# Refining a minibinder against a DUF3305 domain

An exposed isoleucine on one strand of a DUF3305 domain-containing protein from Gammaproteobacteria marks the site where a 64-residue minibinder is modelled to rest its sheet. Every structure here is a prediction, and every effect comes from comparing predicted interfaces, with nothing measured.

Target: MTATNSDHRRDHNPSQFNVSVIIQQSPSDSRWLEDRWEAVGVVATLEEERLDRAGPSLIHQEGPVSHYLYPGFTLRLHEDECESYYYNLLSSQPHCYVVANLDDQGKPNPFLVSLSYDEAHAYLEGDDTVYTVPVPAELYRWTEAFVLDHYAPQKRTKRKRADWKSAARGPGDHEA

Starting binder: LRLARQVINVNGTDVIVELTLSPADDDDDPDLANLNVTWREGGKVTVSRQRRRASPAAARRARR

The predicted pose of the binder on its target:
């Protein structure tokens, strides 16, 4: 039975993905400063198999620079974020957002990977940090399919007082 | 068993990262596998290996 989902759409477009974050640790310019930590990439699983969340593992080291894999994040696509995905994918450099809290030494503990600017940047109020990395090609294609299935860009063919009210609170409920 | 292969850009250099599962050395636990992370930068290749518990399906596929 196919009744557990909207069965009048295409057969199957994935909406959850297993992704891993690669983080670089490098020395700062001064021995009085902590190391620099930066997200440098996201790797998306080509198979349905999920890696479990686990602590970081060292995957590469060259001189004083180390790279760690943080495996096992679930990236979920949400229908109500499709406008954010749409504009992200249309940009000249589509981005994945990695949200992390930092410890006292500035070492990140990533906890969310998202393709939505709005979702990721909501965390900035809580002192969380957002890194940007390029969208992996497979994830781009999966997200594009999701957006095509669930989003019809609204035209701005009507200007109403709702636009005025939306500017006071942010984007409105709908843009016809 | 290949789980992922991605090109990432690290400090201006393209790096191919590949995640694979392979059988663990110990056959007593069929759910254990090695996660291999291959870092390919130009012609240089490094591999790291970490033992992990995999789903039964993935562990069976890795043992093929």
């Amino acid at each position: 039975m196919t009744a557990t989902n909207s069965d009048h759409r295409r057969d199957h477009n994935p909406s959850q993905f297993n992704v891993s974050v690669i983080i670089q640790q490098s020395p700062s310019d001064s021995r009085w400063l902590e190391d620099r930590w930066e997200a440098v990439g996201v790797v998306a699983t080509l198979e349905e198999e999920r890696l479990d969340r686990a602590g970081p593992s060292l995957i590469h080291q060259e001189g004083p620079v180390s790279h760690y894999l943080y495996p096992g994040f679930t990236l979920r696509l949400h229908e109500d974020e499709c406008e954010s995905y749409y504009y992200n994918l249309l940009s000249s450099q589509p981005h994945c957002y990695v949200v992390a809290n930092l410890d006292d030494q500035g070492k990140p503990n990533p906890f969310l990977v998202s393709l939505s600017y709005d979702e990721a940047h909501a965390y900035l109020e809580g002192d969380d940090t957002v890194y940007t990395v390029p969208v992996p090609a497979e994830l781009y294609r999966w997200t594009e399919a999701f957006v095509l299935d669930h989003y019809a860009p609204q035209k701005r063919t009507k200007r109403k007082r709702a636009d005025w009210k939306s500017a006071a609170r942010g984007p409105g409920d709908h843009e016809a | 068993l290949r789980l992922a292969r991605q090109v990432i850009n690290v400090n201006g250099t393209d790096v191919i990262v590949e995640l694979t599962l392979s059988p663990a050395d110990d056959d007593d636990d069929p759910d254990l596998a090695n996660l291999n992370v291959t870092w390919r930068e130009g012609g240089k290749v490094t591999v790291s290996r970490q033992r992990r518990r995999a789903s039964p399906a993935a562990a069976r596929r890795a043992r093929r």

That isoleucine is target I59, covered by the binder's V37, W39 and S48. Each candidate mutates the running best, initially the starting binder. Residues belong to the binder unless labelled as the target's.

## R5W and L35Q

R5 has no steady target contact, while L35 lies against target L51. The modelled interaction gets much weaker, and no reliable pose emerges. Putting a polar amide against a leucine may contribute, as may the bulky tryptophan.

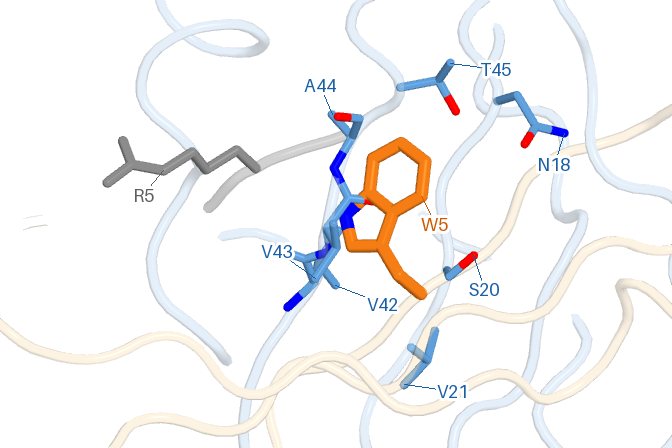
R5W near target V43, A44 and T45, with the old side chain gray, the new one orange and target residues blue. The close-ups each come from a single predicted structure, whose polar contacts are dashed; the text follows the consensus of the predictions, so the two can differ.

## Q6L, V17W and R61Y

Q6 touches target V43 and P136, V17 meets target I22 and V43, and R61 has no lasting contact. This candidate is expected to reduce affinity sharply. Its placement is uncertain, though tryptophan could plausibly crowd a space that fits valine.

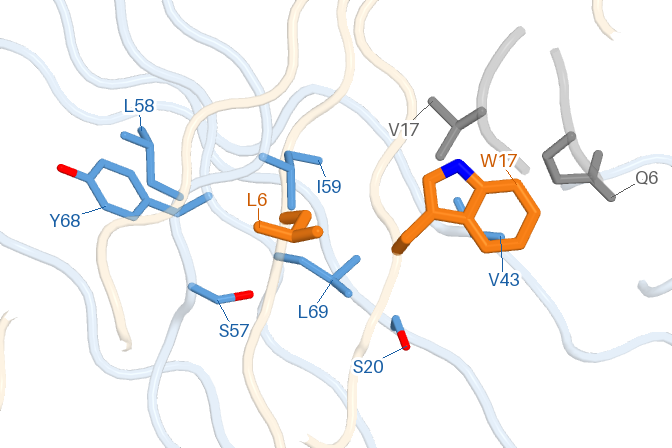
Q6L and V17W, with target V43, I59 and L69.

## L1Y, W39Y and S55K

L1 makes no steady contact and S55 grazes target E49. W39 covers target I59, H60 and H67 and hydrogen-bonds to that H60. Predicted affinity falls steeply, with no trustworthy pose. Tyrosine may be unable to reproduce the indole's broad face and bonding geometry, but the other mutations could also be responsible.

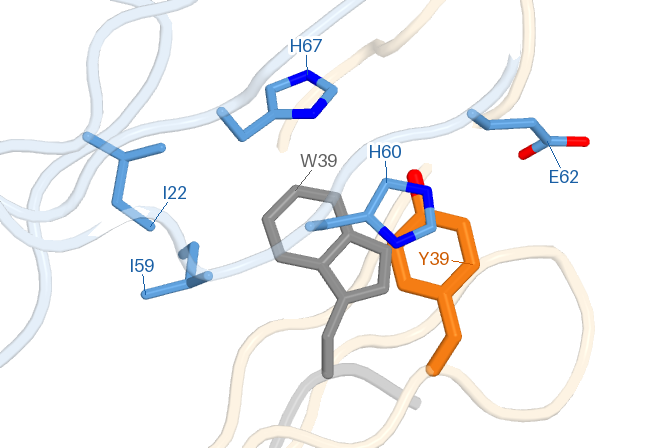
W39Y beside target I59, H60 and H67.

## L3N and S48I

L3 rests on target E49 and L51 and bonds backbone to backbone with target L46; S48 touches target I59. The modelled interaction is about as strong as before, so the running best stays.

The binder shifts. N3 only brushes target E138, I48 still meets target I59, and V10 and N11 lose target V40 and Q24. New packing by L19 on target V43 and L69, and by L21 on target L51, may compensate.

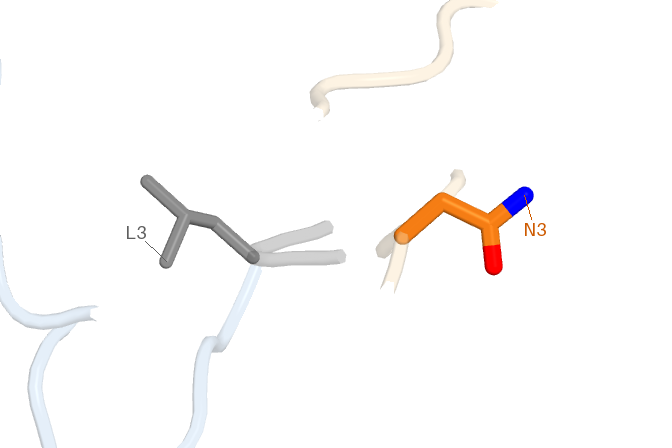
L3N, with no target residue close enough to draw.

## L3I and Q6F

These replace the leucine on target E49 and L51 and the glutamine on target V43 and P136. The modelled interaction gets weaker. I3 keeps the backbone bond but loses its packing, while F6 trades target P136 for I22. The pose moves, and lost contacts at V10, N11 and V17 probably outweigh the gains.

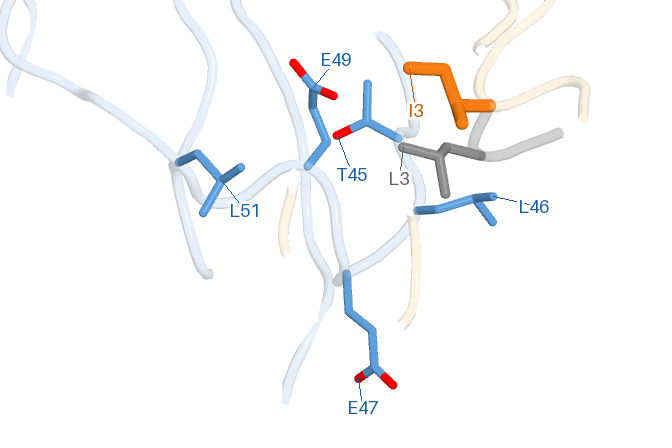
L3I near target L46, E49 and L51.

## G42D and Q50S

G42 sits in a loop without steady target contact, and Q50 skims target S57. The pair is expected to enhance affinity and enters the running best.

Neither position gains a contact, so any benefit is probably indirect. L19 now packs against target V43 and S55 bonds to the backbone of target E48, while L3 loses its bond to target L46.

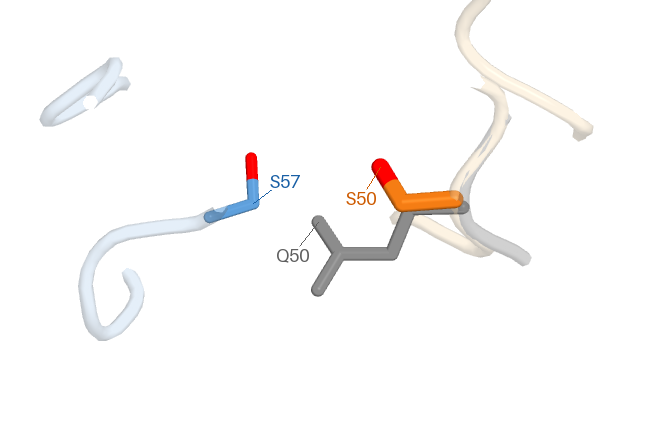
Q50S beside target S57.

## V37W and A57K

V37 lies on target I59, and A57 barely reaches target E48. A large loss of predicted affinity follows. W37 extends to target L69, and K57 finds no steady partner. L3, L19 and R52 all lose contacts, suggesting that the large ring props the surfaces apart.

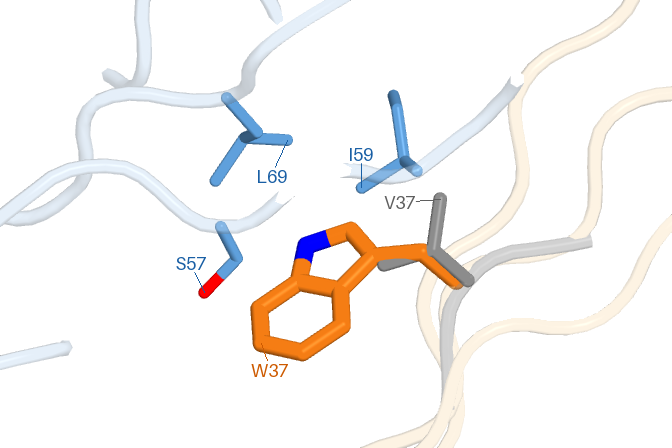
V37W with target S57, I59 and L69.

## S48P and R52K

S48 touches target I59. R52 hydrogen-bonds to target S57 and the backbone of target G55, and leans on target P71. The modelled interaction weakens greatly. P48 keeps its contact, and K52 keeps the bonds but leaves target P71. Proline lacks a backbone NH, so it may also disturb its strand.

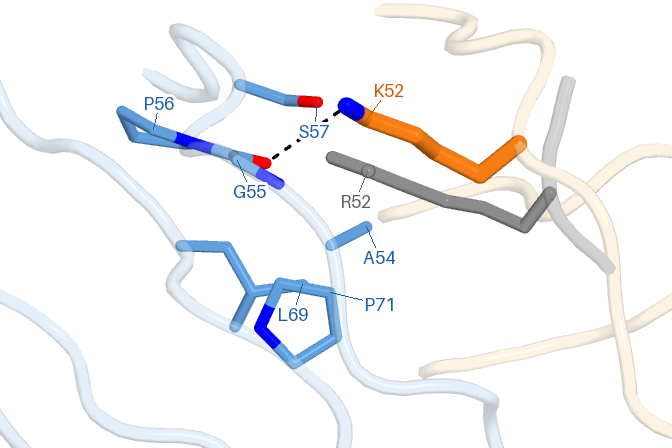
R52K near target G55, S57 and P71.

## V17E, E41D and R53H

V17 packs against target I22, E41 sits near the like-charged target E62, and R53 rests on target D52, pairing with its backbone. Affinity is expected to drop sharply, and the binder has no dependable placement. A carboxylate against an isoleucine is one plausible cause.

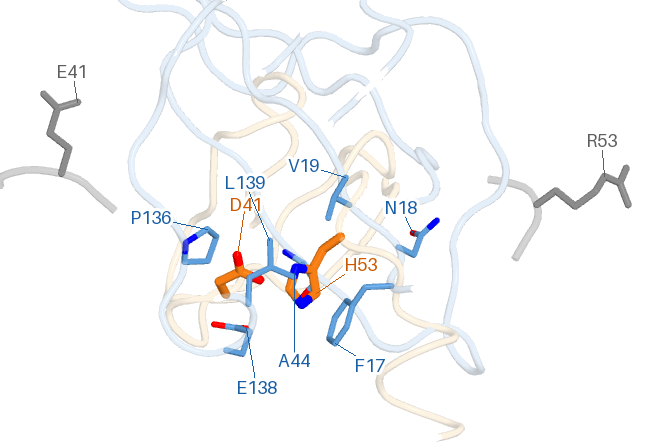
R53H and E41D, with target residues including A44, P136 and E138.

## V17W, V37Y and A58K

The valines meet target I22 and I59 respectively, and A58 meets target E49. The modelled interaction becomes far weaker, leaving the pose unresolved. All three replacements are larger, so crowding is a reasonable guess.

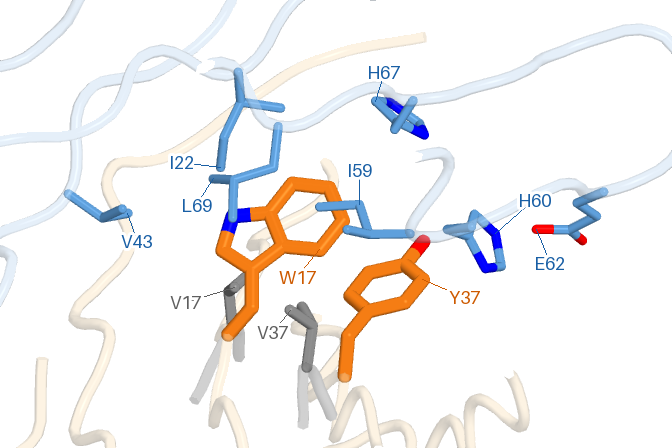
V17W and V37Y near target I22, I59 and L69.

## L3F and L35Y

Both leucines touch target L51, and L3 also reaches target T45 and E49. These aromatics are expected to reduce affinity. Y35 holds its contact, but F3 makes none steadily, and S55 loses its backbone bond to target R50. Rigid rings may fit this edge less well than leucines.

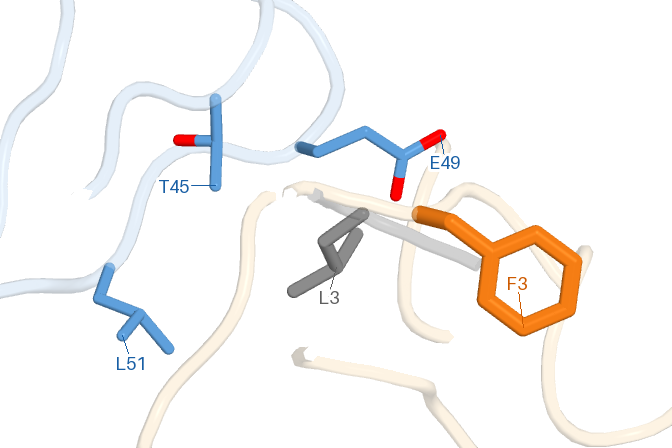
L3F with target T45, E49 and L51.

## A4G, Q6Y and E41H

A4 grazes target V43 through T45, Q6 contacts target V43 and P136, and E41 faces target E62. The modelled interaction gets much weaker. Y6 gives up target P136 but packs on target A44 and bonds to its backbone; G4 loses contact, and H41 brushes target E62. Glycine may loosen the strand, outweighing any relief of charge repulsion.

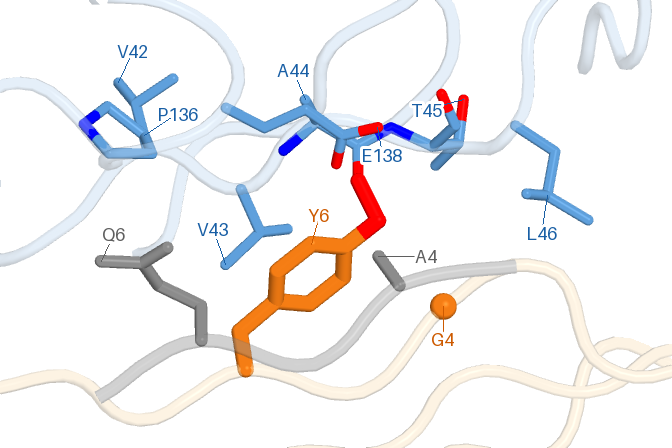
Q6Y and A4G near target V43, A44 and P136.

## Q6K and R52N

Q6 sits on target V43 and P136, while R52 engages target G55, S57 and P71. Predicted affinity drops greatly, and no convincing pose forms. Lysine may suit the nonpolar patch poorly, and asparagine may be too short to reach target P71.

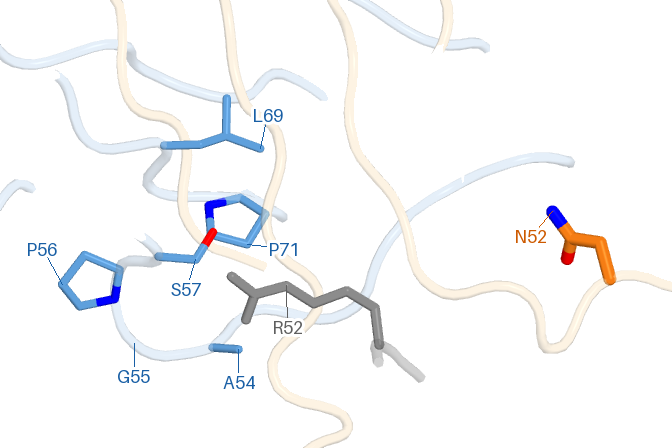
R52N beside target G55, S57 and P71.

## A24I, N36D and E41Q

A24 and N36 lack steady target contacts, and E41 still neighbours target E62. The modelled interaction gets stronger, making this the running best. I24 and D36 still make no steady contact, while Q41 lightly touches target H60 and E62. Removing repulsion without shortening the side chain is a likely benefit, though untested alone.

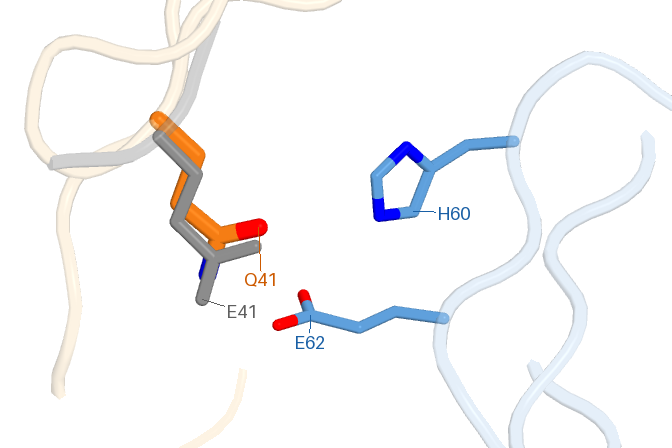
E41Q beside target H60 and E62.

## L21F and R52K

L21 skims target L51. R52 now forms a salt bridge with target D52, bonds to target A54, G55 and S57, and packs on target P71. This candidate is expected to reduce affinity. F21 settles against target L51, but K52 retains only the bond to target S57, probably losing more than the ring adds.

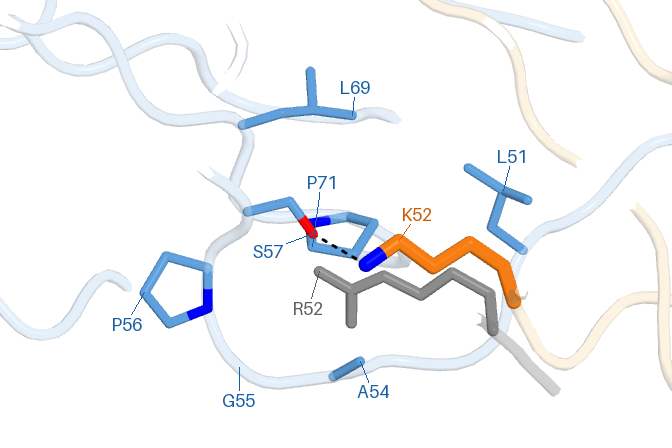
R52K with target A54, G55, S57 and P71.

## A33L and R52Q

A33 has no steady contact, while R52 holds the same polar network and touches target P71. Here the modelled interaction strengthens, and both mutations are carried forward.

Q52 packs on target L51 and P71 and bonds to the backbone of target D52; L33 makes no steady contact. L21 takes over from L35 on target L51, and S55 leans on target R50. Glutamine keeps the proline contact that lysine loses, so fit may matter more than charge, although A33L could contribute.

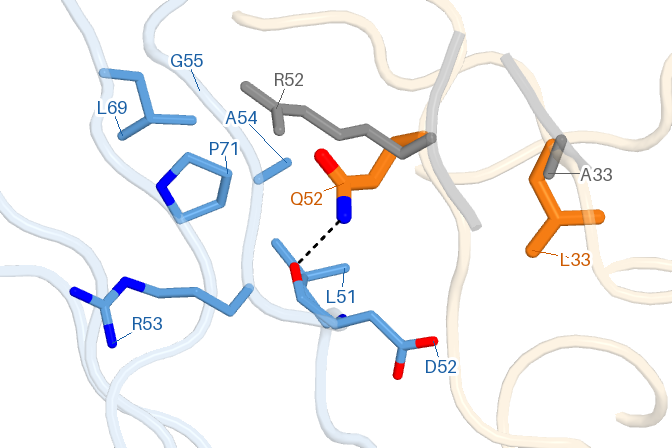
R52Q and A33L, with target L51, D52 and P71.

## V37I, S48Q and S55A

V37 and S48 touch target I59. S55 rests on target R50 and bonds to the backbones of target E48 and R50. Expected affinity is much lower. I37 and Q48 keep their contacts, with I37 adding target L69, but A55 loses the bond to target E48 and A58 leaves target E49. The missing hydroxyl may unseat this end of the binder.

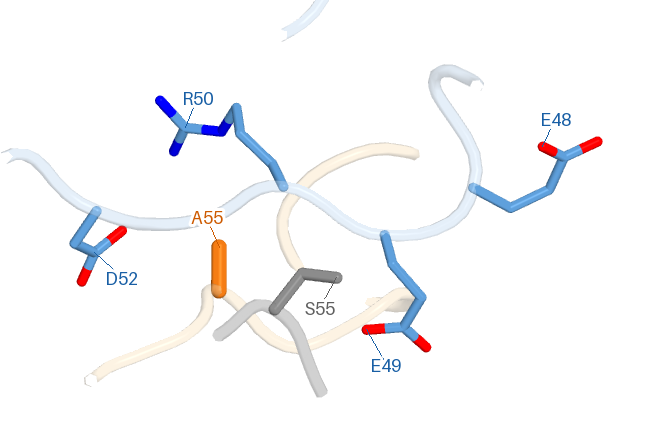
S55A near target E48, E49 and R50.

## L19I, R53N and S55E

L19 meets target V43, R53 pairs with target D52, and S55 engages target E48 and R50. The modelled interaction is weakened severely. I19 adds target L69 and N53 preserves the backbone pairing, but E55 loses the bond to target E48 and brings negative charge near target D52. Q52 and I8 also lose contacts. Exchanging a positive charge for a negative one probably suits this acidic loop poorly.

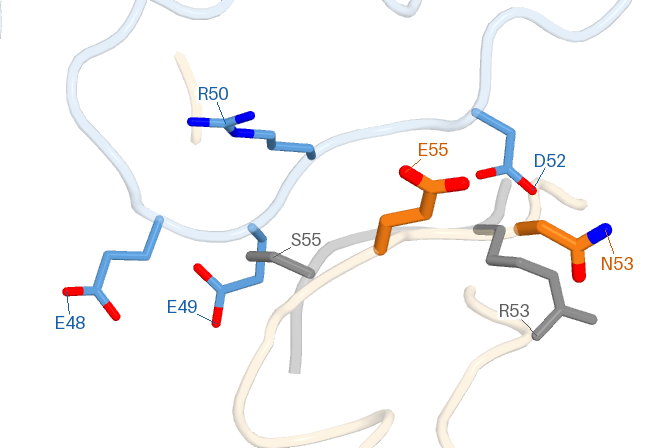
S55E and R53N beside target E48, R50 and D52.

## A4G, A54K and A58L

A4 grazes target V43 through T45, A54 grazes target R50 through D52, and A58 rests on target E49. Together these mutations are expected to reduce affinity. All three new residues touch only lightly. L3 regains its bond to target L46, but S55 loses target E48 and R61 loses a salt bridge to target E49, perhaps because larger side chains push the helix away.

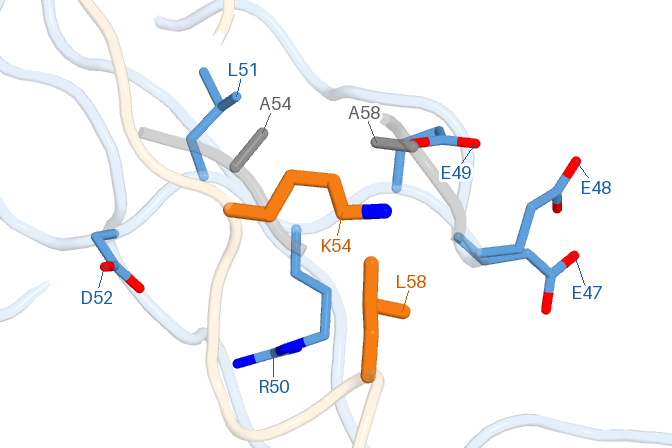
A54K and A58L near target E49, R50 and D52.

## What this target wants

The best design combines A24I, A33L, N36D, E41Q, G42D, Q50S and R52Q. Its interface is confidently predicted, and its modelled interaction is far stronger than the starting binder's.

Final binder: LRLARQVINVNGTDVIVELTLSPIDDDDDPDLLNLDVTWRQDGKVTVSRSRQRASPAAARRARR

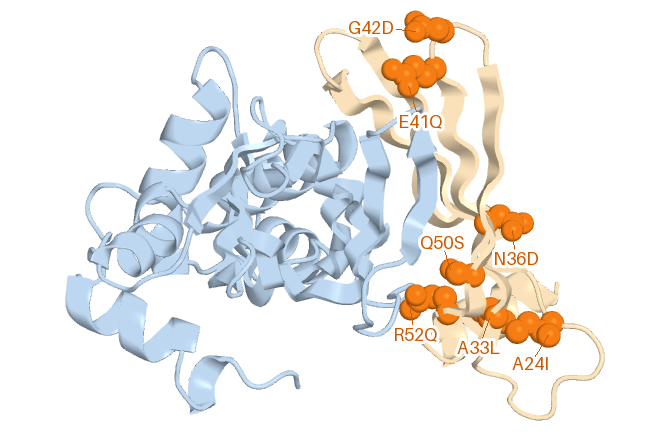
The final complex, with the target pale blue, the binder pale orange and mutated side chains as orange spheres.

Mutations always come in groups, so preferences at single positions remain inferences. On the target's strands, the predictions favor compact packing: V37 and S48 on target I59, I8 and V17 on target I22, and L19 and Q6 on target V43. They retain W39's broad ring against target H60 and H67. Near target E62, they favor neutral Q41, with K44 supplying a salt bridge.

Along the target's acidic loop, they favor L3 and L21 on target L51, glutamine at 52 reaching target P71, and backbone pairing through R53 and S55. The small, polar S55 also bonds to target E48, while A58 and R61 hold target E49.

The predictions argue against larger side chains at 17, 37 and 58, glycine or proline in the contacting strands, and negative charge beside target D52 or E62. Extra contacts at one position are a poor guide when neighbouring contacts are lost.